# Tuning an antibody against a DUF4352 protein

The target was a DUF4352 domain-containing protein from Micromonosporaceae: MRGGDFEFTVNSVKCGLSKVGDEFLNVRAQGSYCQIIVTAKNVTRSAHLFNAGSTLTAQDGAGREYSPDGRAGMYGNEDAQGFLDQINPGNSVRAKVHFDVPKGTKLKSITFDAGLFTLAEDAVVTL

The starting binder was an antibody Fv: VH: QVQLVQSGAEVKKPGASVKVSCKASGYTFTYDFIHWVRQAPGQGLEWMGYIYLKKGIAKYNEKFKGKATMTSDTSASTAYMELSSLRSDDTAVYYCARMGLPSLAFGYWGQGTTVTVSS VL: DIVMTQSPSTLSASVGDRVTITCKASQSVSNYLAWYQQKPGKAPKLLISDASNLQSGVPSRFSGSGSGTEFTLTISSLQPDDFATYFCQQEKSFIWTFGQGTKLEIK

Computed backbone of the complex, before any changes:
């Protein structure tokens, strides 16, 4: 699925996580985390900055919309991978993106923002 | 007792470079992120980037890419920021900062290092 | 980048006044918003995280509110120690951006 400068693949969805990170640096959800593993590929001819924290939103079946949890993104990824990565043409980065949702919530879709300065439409992936 | 102590003020001529240090104490340095924030005279705060100490990998605000180089020496519990090809508009106070976990806001700041670039 | 815009740029007030400073984000930052106080020649001091979470050791006359794109810092009864510059800062996009500052001056 293409959204602006990047082609996105949702690799997995896992919900019901109470915390993310390692034994030294970790954060706990207020509800529970839904973790989305996504791959972003630069499909253009120049380097572009990718930030999963500003690119993705998630929707549940009740019409609620969620933004990525920044703390889980920082601590749930080695060296904050997927957050402030410059991606060269043809290369990819893989990110674990976390949404803090009410317990028992299932995500219905993920929206990938095409970017502020592009005419491309946002990409929506049904889960 | 988290403490960040920075190196002293520097006066440099245009074209020179400067390396500011930030020595950490009162916590385990290895698994932390040290951020650098600049403040030009009479101006607001600008986030410059961070270094992830476990891997020694830095990520930069695009504005400062090529100007700043962030490194660390884990055995000395010290982070460094080097500014190259100094210009008069690089005159500022440079802060190191640490997040107040679990918050991503900056709960701990060094005292600042004034860098003055003048002919 | 998410642009943070504070208002007013300068605020004159007297001891005992109720003071409100506004911070607007160019896009939603949820509740990922911090407030700092800075006195001349000193590093910034974190007052509030997560829009409303008062930091340890910060007087209870300070409070924060808001979510999404609009946030306020309130000082309920201004004290002499509160004359300083105040900054908001967002942390949602992992490009930490600050408002331009609000200077709070004695009237």

Antibody residues are marked HC (heavy chain) or LC (light chain), and unmarked residues belong to the target. Numbering runs sequentially along each chain, without a standard antibody scheme.

The site centered on a helical stretch of the target carrying G70, R71, M74 and Y75. Around it lay the loop residues L25 and D69, the acidic pair E78 and D79, and a strand bearing L84 and D85. The starting antibody surrounded M74 with hydrophobic side chains and met the nearby charges with salt bridges.

All structures and outcomes here came from computer prediction, not lab measurement. Each step was compared with the baseline, the best design up to that point.

## 1. LC Y32I

LC Y32, in CDR-L1, made a hydrogen bond to D69. With isoleucine there, the design scored level with the baseline, and the mutation was not kept.

The isoleucine only grazed R71, while several HC contacts rearranged. The hydrogen bond was apparently dispensable in this setting.

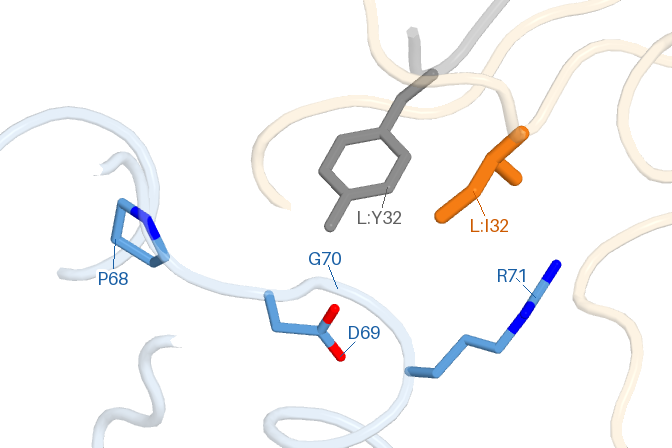
LC Y32I beside target D69 and R71, with the old side chain in gray, the new one in orange and target residues in blue. Only one of the repeated predictions is pictured each time, with dashes for its possible hydrogen bonds; some don't hold up in repeat predictions, and the text doesn't count them.

## 2. HC Y31R, HC G100E, HC L104F and LC I95T

HC Y31 in CDR-H1 rested on L25, and LC I95 in CDR-L3 on L84. In CDR-H3, HC L104 lay against G70, R71 and M74, while HC G100 had no stable partner. The combination came out behind in the prediction and was dropped.

The antibody could not be placed reliably on the target. Two new charges near a hydrophobic patch may have been costly, but no single mutation could be blamed.

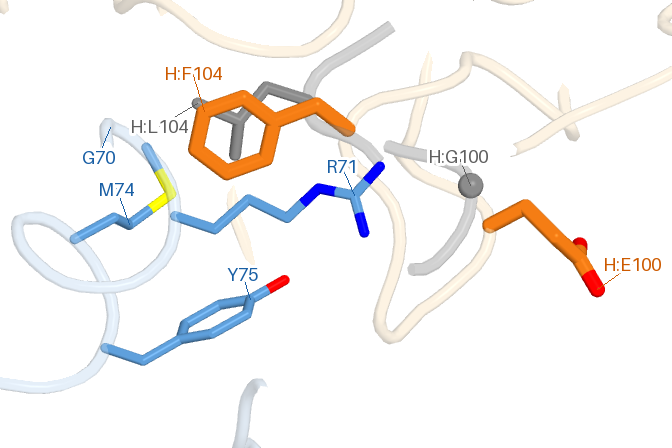
HC L104F and HC G100E with target G70, R71, M74 and Y75.

## 3. HC Y31S

This step replaced HC Y31, the ring resting on L25, with a small polar serine. Predicted affinity rose, and the variant became the baseline.

The serine made no lasting contact, but HC Y52 now leaned against E78 and hydrogen-bonded to it. The benefit may have been indirect, with the loss of the tyrosine letting the neighboring loop settle differently.

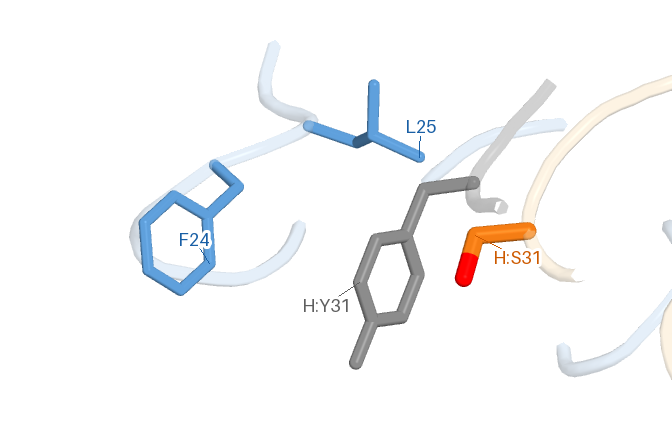
HC Y31S near target F24 and L25.

## 4. HC K55I

HC K55, in CDR-H2, lay against E78, its salt bridge partner in the starting design. The isoleucine variant scored far below the baseline and was discarded.

No dependable binding geometry emerged. A plausible reason is that E78 and D79 suit a flexible, positive neighbor, and isoleucine offers neither the reach nor the charge.

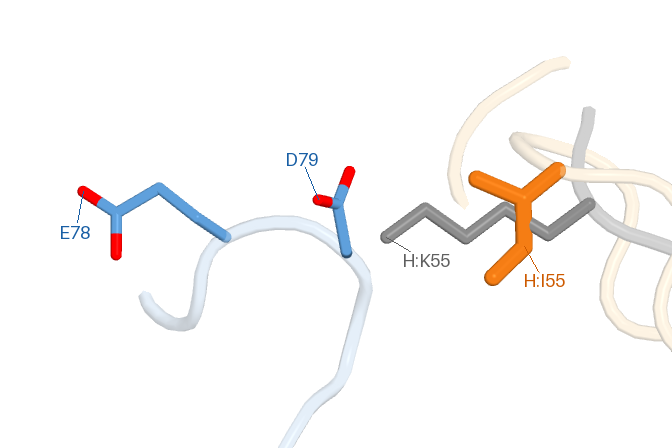
HC K55I with target E78 and D79.

## 5. LC E91D

LC E91, in CDR-L3, formed a salt bridge with R71. Aspartate carries the same charge on a side chain one carbon shorter. Predicted affinity fell sharply, so glutamate stayed.

The salt bridge survived, LC F94 gained contact with G70, and HC Y50 lost a hydrogen bond to D79. The shorter reach may have strained the fit, though these contacts did not explain so large a drop.

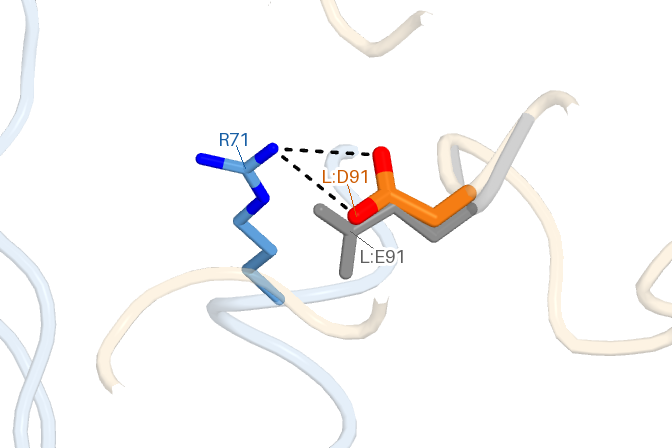
LC E91D next to target R71.

## 6. HC Y52I, HC K54D, HC K59R and HC S103G

In CDR-H2, HC Y52 touched E78 and D79, and HC K54 paired with E78. HC K59 bridged to D85, touched L84 and hydrogen-bonded to the backbone of D79, A80 and F83. HC S103, in CDR-H3, merely brushed R71 and Y75. The variant was far inferior by the score and was set aside.

Its placement on the target was uncertain. Putting aspartate beside E78 could have caused repulsion, and arginine might have fitted the lysine's network poorly, but the effects could not be separated.

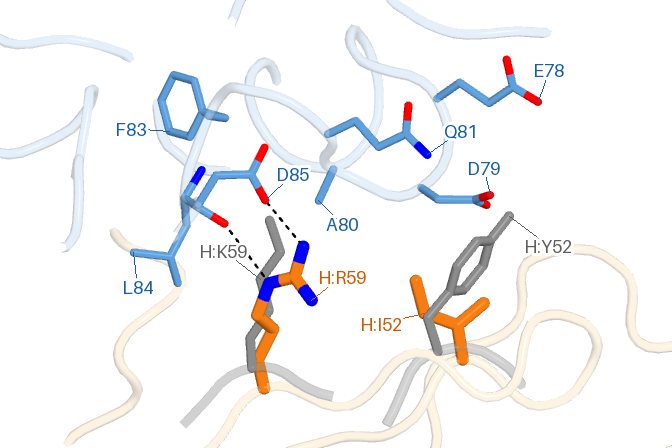
HC K59R and HC Y52I with target E78, D79, A80, F83, L84 and D85.

## 7. HC P102M

HC P102, in CDR-H3, hydrogen-bonded through its backbone to Y75. Methionine came out far behind in the prediction, and proline was retained.

The modelled complex was too uncertain to read. Proline restricts backbone motion, so it may have held the loop in a shape that presented this bond and the nearby leucines to the target.

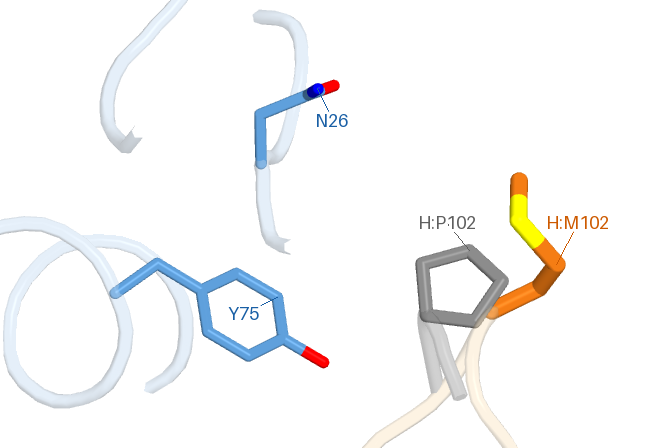
HC P102M with target N26 and Y75.

## 8. HC F29S, HC S31F, HC Y50W and HC G100A

HC Y50, in CDR-H2, made a hydrogen bond to D79. HC F29 and HC S31 in CDR-H1 had no consistent target contact, nor did HC G100. Together the mutations scored above the baseline, and all four were carried forward.

HC F31 nestled against L25, M74 and Y75, and HC W50 met A80, while HC S29 and HC A100 stayed out of steady contact. HC K55 also gained a salt bridge to D79. The new rings probably covered more hydrophobic surface, although no mutation was tested alone.

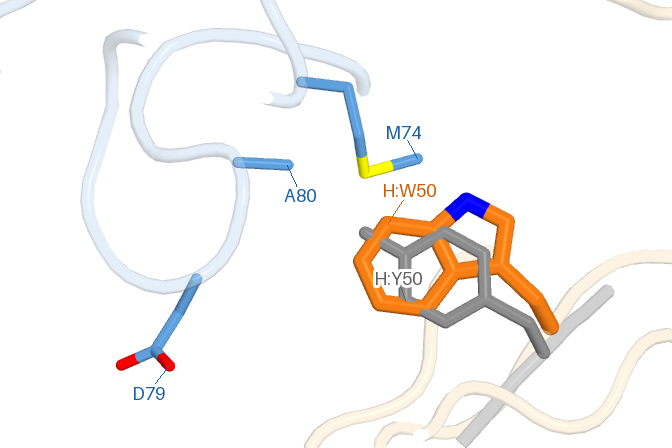
HC Y50W among target M74, D79 and A80.

## 9. LC E91V

LC E91, still paired with R71, was changed to valine. Predicted affinity fell steeply, and the baseline stood.

The prediction settled on no trustworthy arrangement. Valine cannot form a salt bridge, and together with the aspartate result this suggested that the position needed both glutamate's charge and its length.

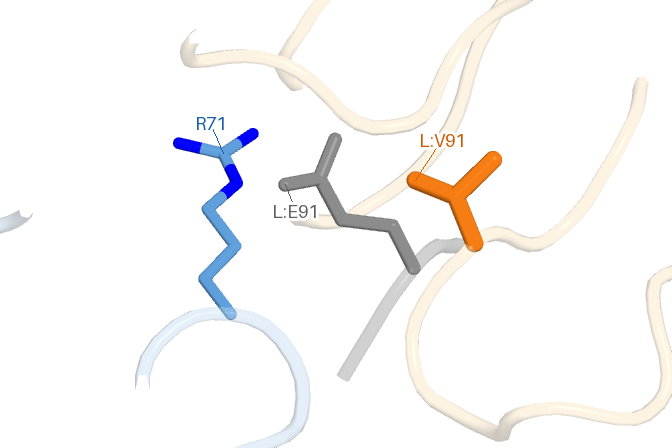
LC E91V beside target R71.

## 10. LC Y32K

LC Y32 now lay against both D69 and R71, keeping its hydrogen bond to D69. Lysine in its place scored far below the baseline and was rejected.

There was no reliable complex to inspect. Since isoleucine had been tolerated earlier, losing the tyrosine seemed a less likely cause than bringing a positive charge close to R71.

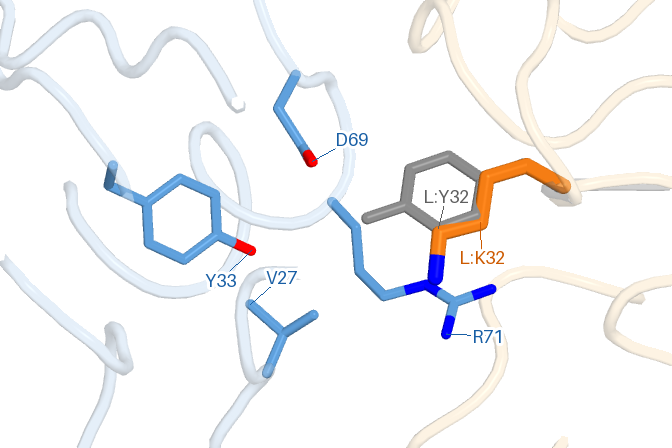
LC Y32K with target V27, Y33, D69 and R71.

## 11. HC L101F

HC L101, in CDR-H3, contacted L25 and Y75. Swapping it for phenylalanine left predicted affinity about unchanged, so leucine remained.

The ring kept both partners and also reached N26. Elsewhere, new contacts appeared while HC F31 lost M74 and HC K55 lost its bridge to D79, so gains and losses may have cancelled.

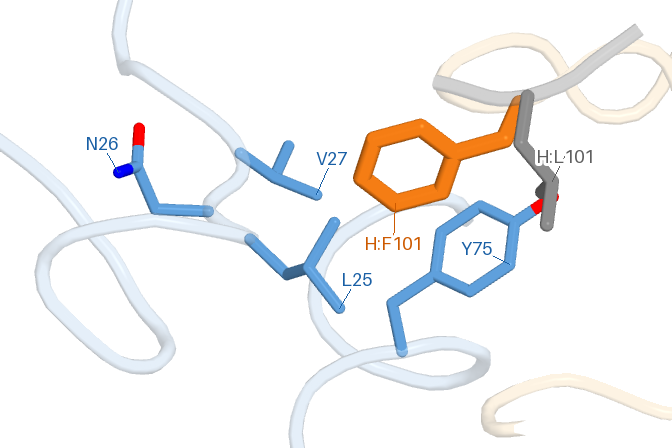
HC L101F near target L25, N26, V27 and Y75.

## 12. HC F31I, HC K59I, LC K92F and LC W96M

HC F31 covered L25, M74 and Y75, and HC K59 held D85 and the adjacent target backbone. In CDR-L3, LC K92 hydrogen-bonded to S67, touched D69 and shared a backbone hydrogen bond with G70, while LC W96 touched M74. The variant roughly tied with the baseline in the prediction and was not adopted.

HC I31 and LC M96 had no steady partners, and HC I59 kept only L84. LC F92 spread across S67, P68 and D69 with the G70 bond intact, and HC Y52 and HC K54 made new polar contacts with D79. These additions may have offset the losses.

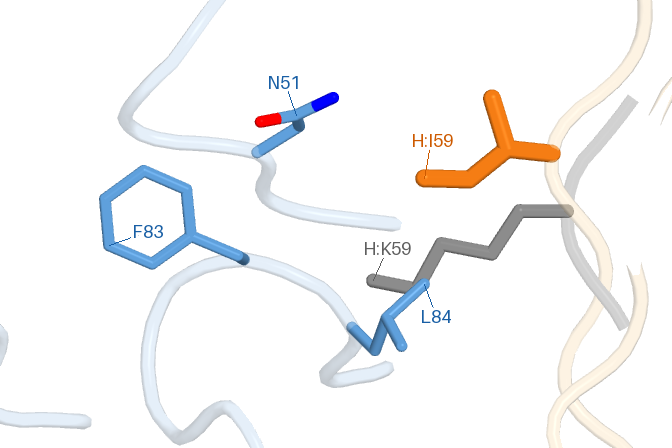
HC K59I with target N51, F83 and L84.

## 13. HC F31Y, HC L104F, LC N31Q and LC Y32A

HC F31 sat on L25, M74 and Y75, and HC L104 on R71 and M74. In CDR-L1, LC N31 skimmed Q30, and LC Y32 engaged D69 and R71. By the score this set was far inferior, and it went no further.

The antibody shifted on the target. HC Y31 added A80 and a hydrogen bond to the M74 backbone, and HC F104 added G70. LC Q31 still skimmed Q30, LC A32 hardly reached R71, and HC K55 lost its bridge to E78. Extra bulk on one chain and a gap on the other may have tilted the fit, outweighing the new contacts.

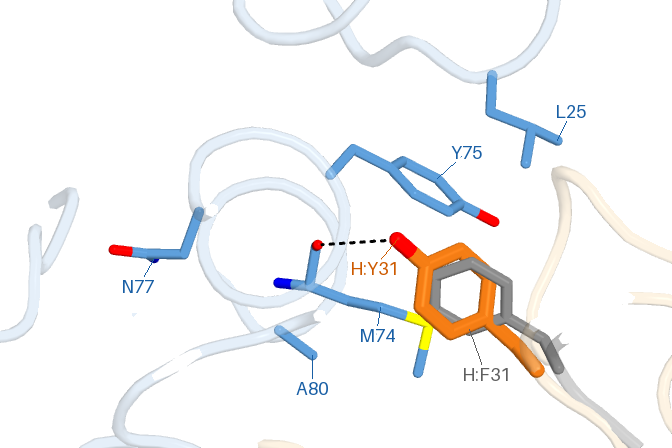
HC F31Y among target L25, M74, Y75 and A80.

## 14. HC F33I and LC F94N

Both phenylalanines touched M74, HC F33 from CDR-H1 and LC F94 from CDR-L3. The latter also contacted G70, A80, F83 and L84. Predicted affinity rose by a large margin, making this the new baseline.

HC I33 only brushed M74. LC N94 stayed against G70 and F83 and formed a hydrogen bond to the G70 backbone. HC W50 now reached L84, and HC Y52 bonded to the A80 backbone. Less crowding around M74 and the new backbone bonds could both have helped, so the credit belonged to the pair.

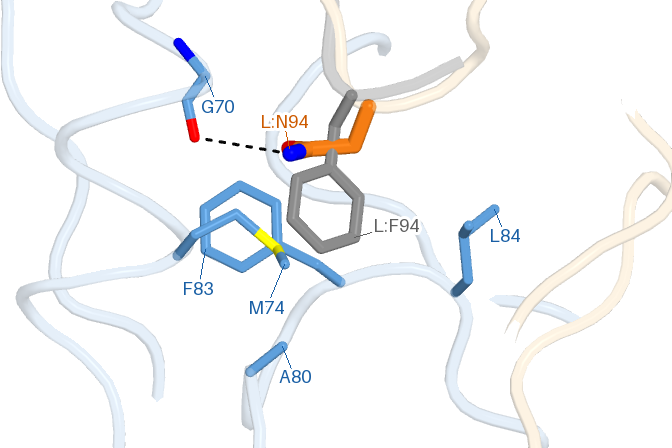
LC F94N with target G70, M74, A80, F83 and L84.

## 15. LC D50W

LC D50, in CDR-L2, formed a salt bridge to R71 alongside that of LC E91. Tryptophan came out far behind in the prediction, and aspartate was kept.

The bulky ring made only glancing contact with R71. LC E91 lost its salt bridge too, and LC Y32 switched its hydrogen bond from D69 to R71. One mutation seemed to have unsettled the whole network around the arginine.

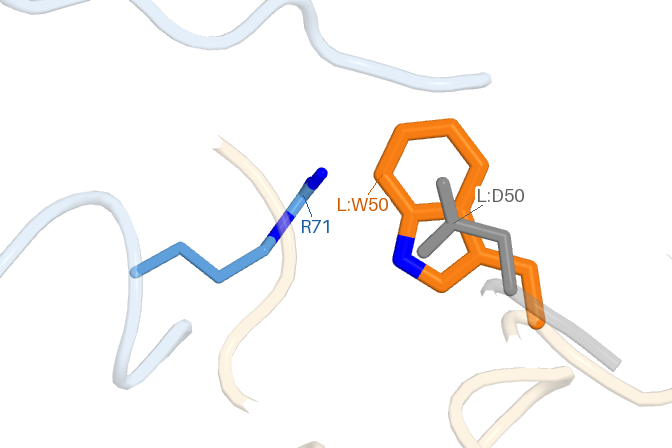
LC D50W next to target R71.

## The final design

The best design came from step 14: VH: QVQLVQSGAEVKKPGASVKVSCKASGYTSTFDIIHWVRQAPGQGLEWMGWIYLKKGIAKYNEKFKGKATMTSDTSASTAYMELSSLRSDDTAVYYCARMALPSLAFGYWGQGTTVTVSS VL: DIVMTQSPSTLSASVGDRVTITCKASQSVSNYLAWYQQKPGKAPKLLISDASNLQSGVPSRFSGSGSGTEFTLTISSLQPDDFATYFCQQEKSNIWTFGQGTKLEIK

It carried HC F29S, HC Y31F (by way of serine), HC F33I, HC Y50W, HC G100A and LC F94N. It scored far above the starting antibody, and its interface was predicted with confidence.

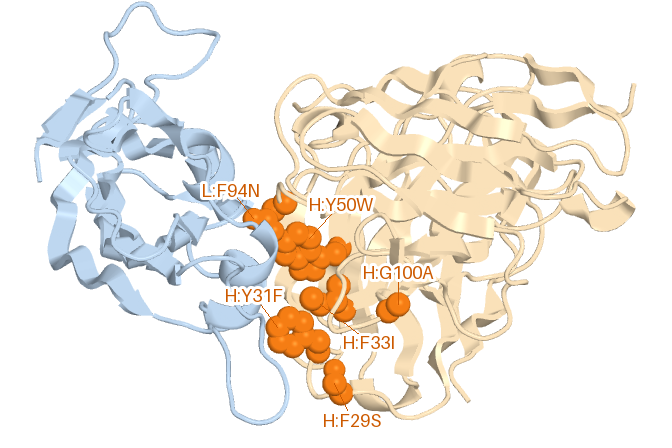
The final complex, with the target in pale blue, the antibody in pale orange and side chains that differ from the start as orange spheres.

## What this target wants from a binder

The predictions favored matching charges at two places. R71 was best served by two acids, LC D50 and the full-length glutamate LC E91, with an uncharged neighbor such as LC Y32. E78 and D79 favored a positive partner in HC K55. Nearby, HC K59 tied down D85 and the target backbone, although one combination replaced it without a net predicted loss.

Between these charges, the preferred design covered L25, M74 and Y75 with hydrophobic residues: HC F31, HC W50, HC L101 and HC L104, with HC P102 probably shaping CDR-H3. Yet bigger was not always better. Phenylalanine in place of HC L101 brought no clear gain, and the smaller pair HC I33 and LC N94, the latter bonding to the G70 backbone, was strongly favored over two aromatic rings.

The predictions argued against shortening LC E91, replacing either acid at R71 with a hydrophobic residue, placing lysine beside that arginine, removing the charge of HC K55 or giving up the CDR-H3 proline.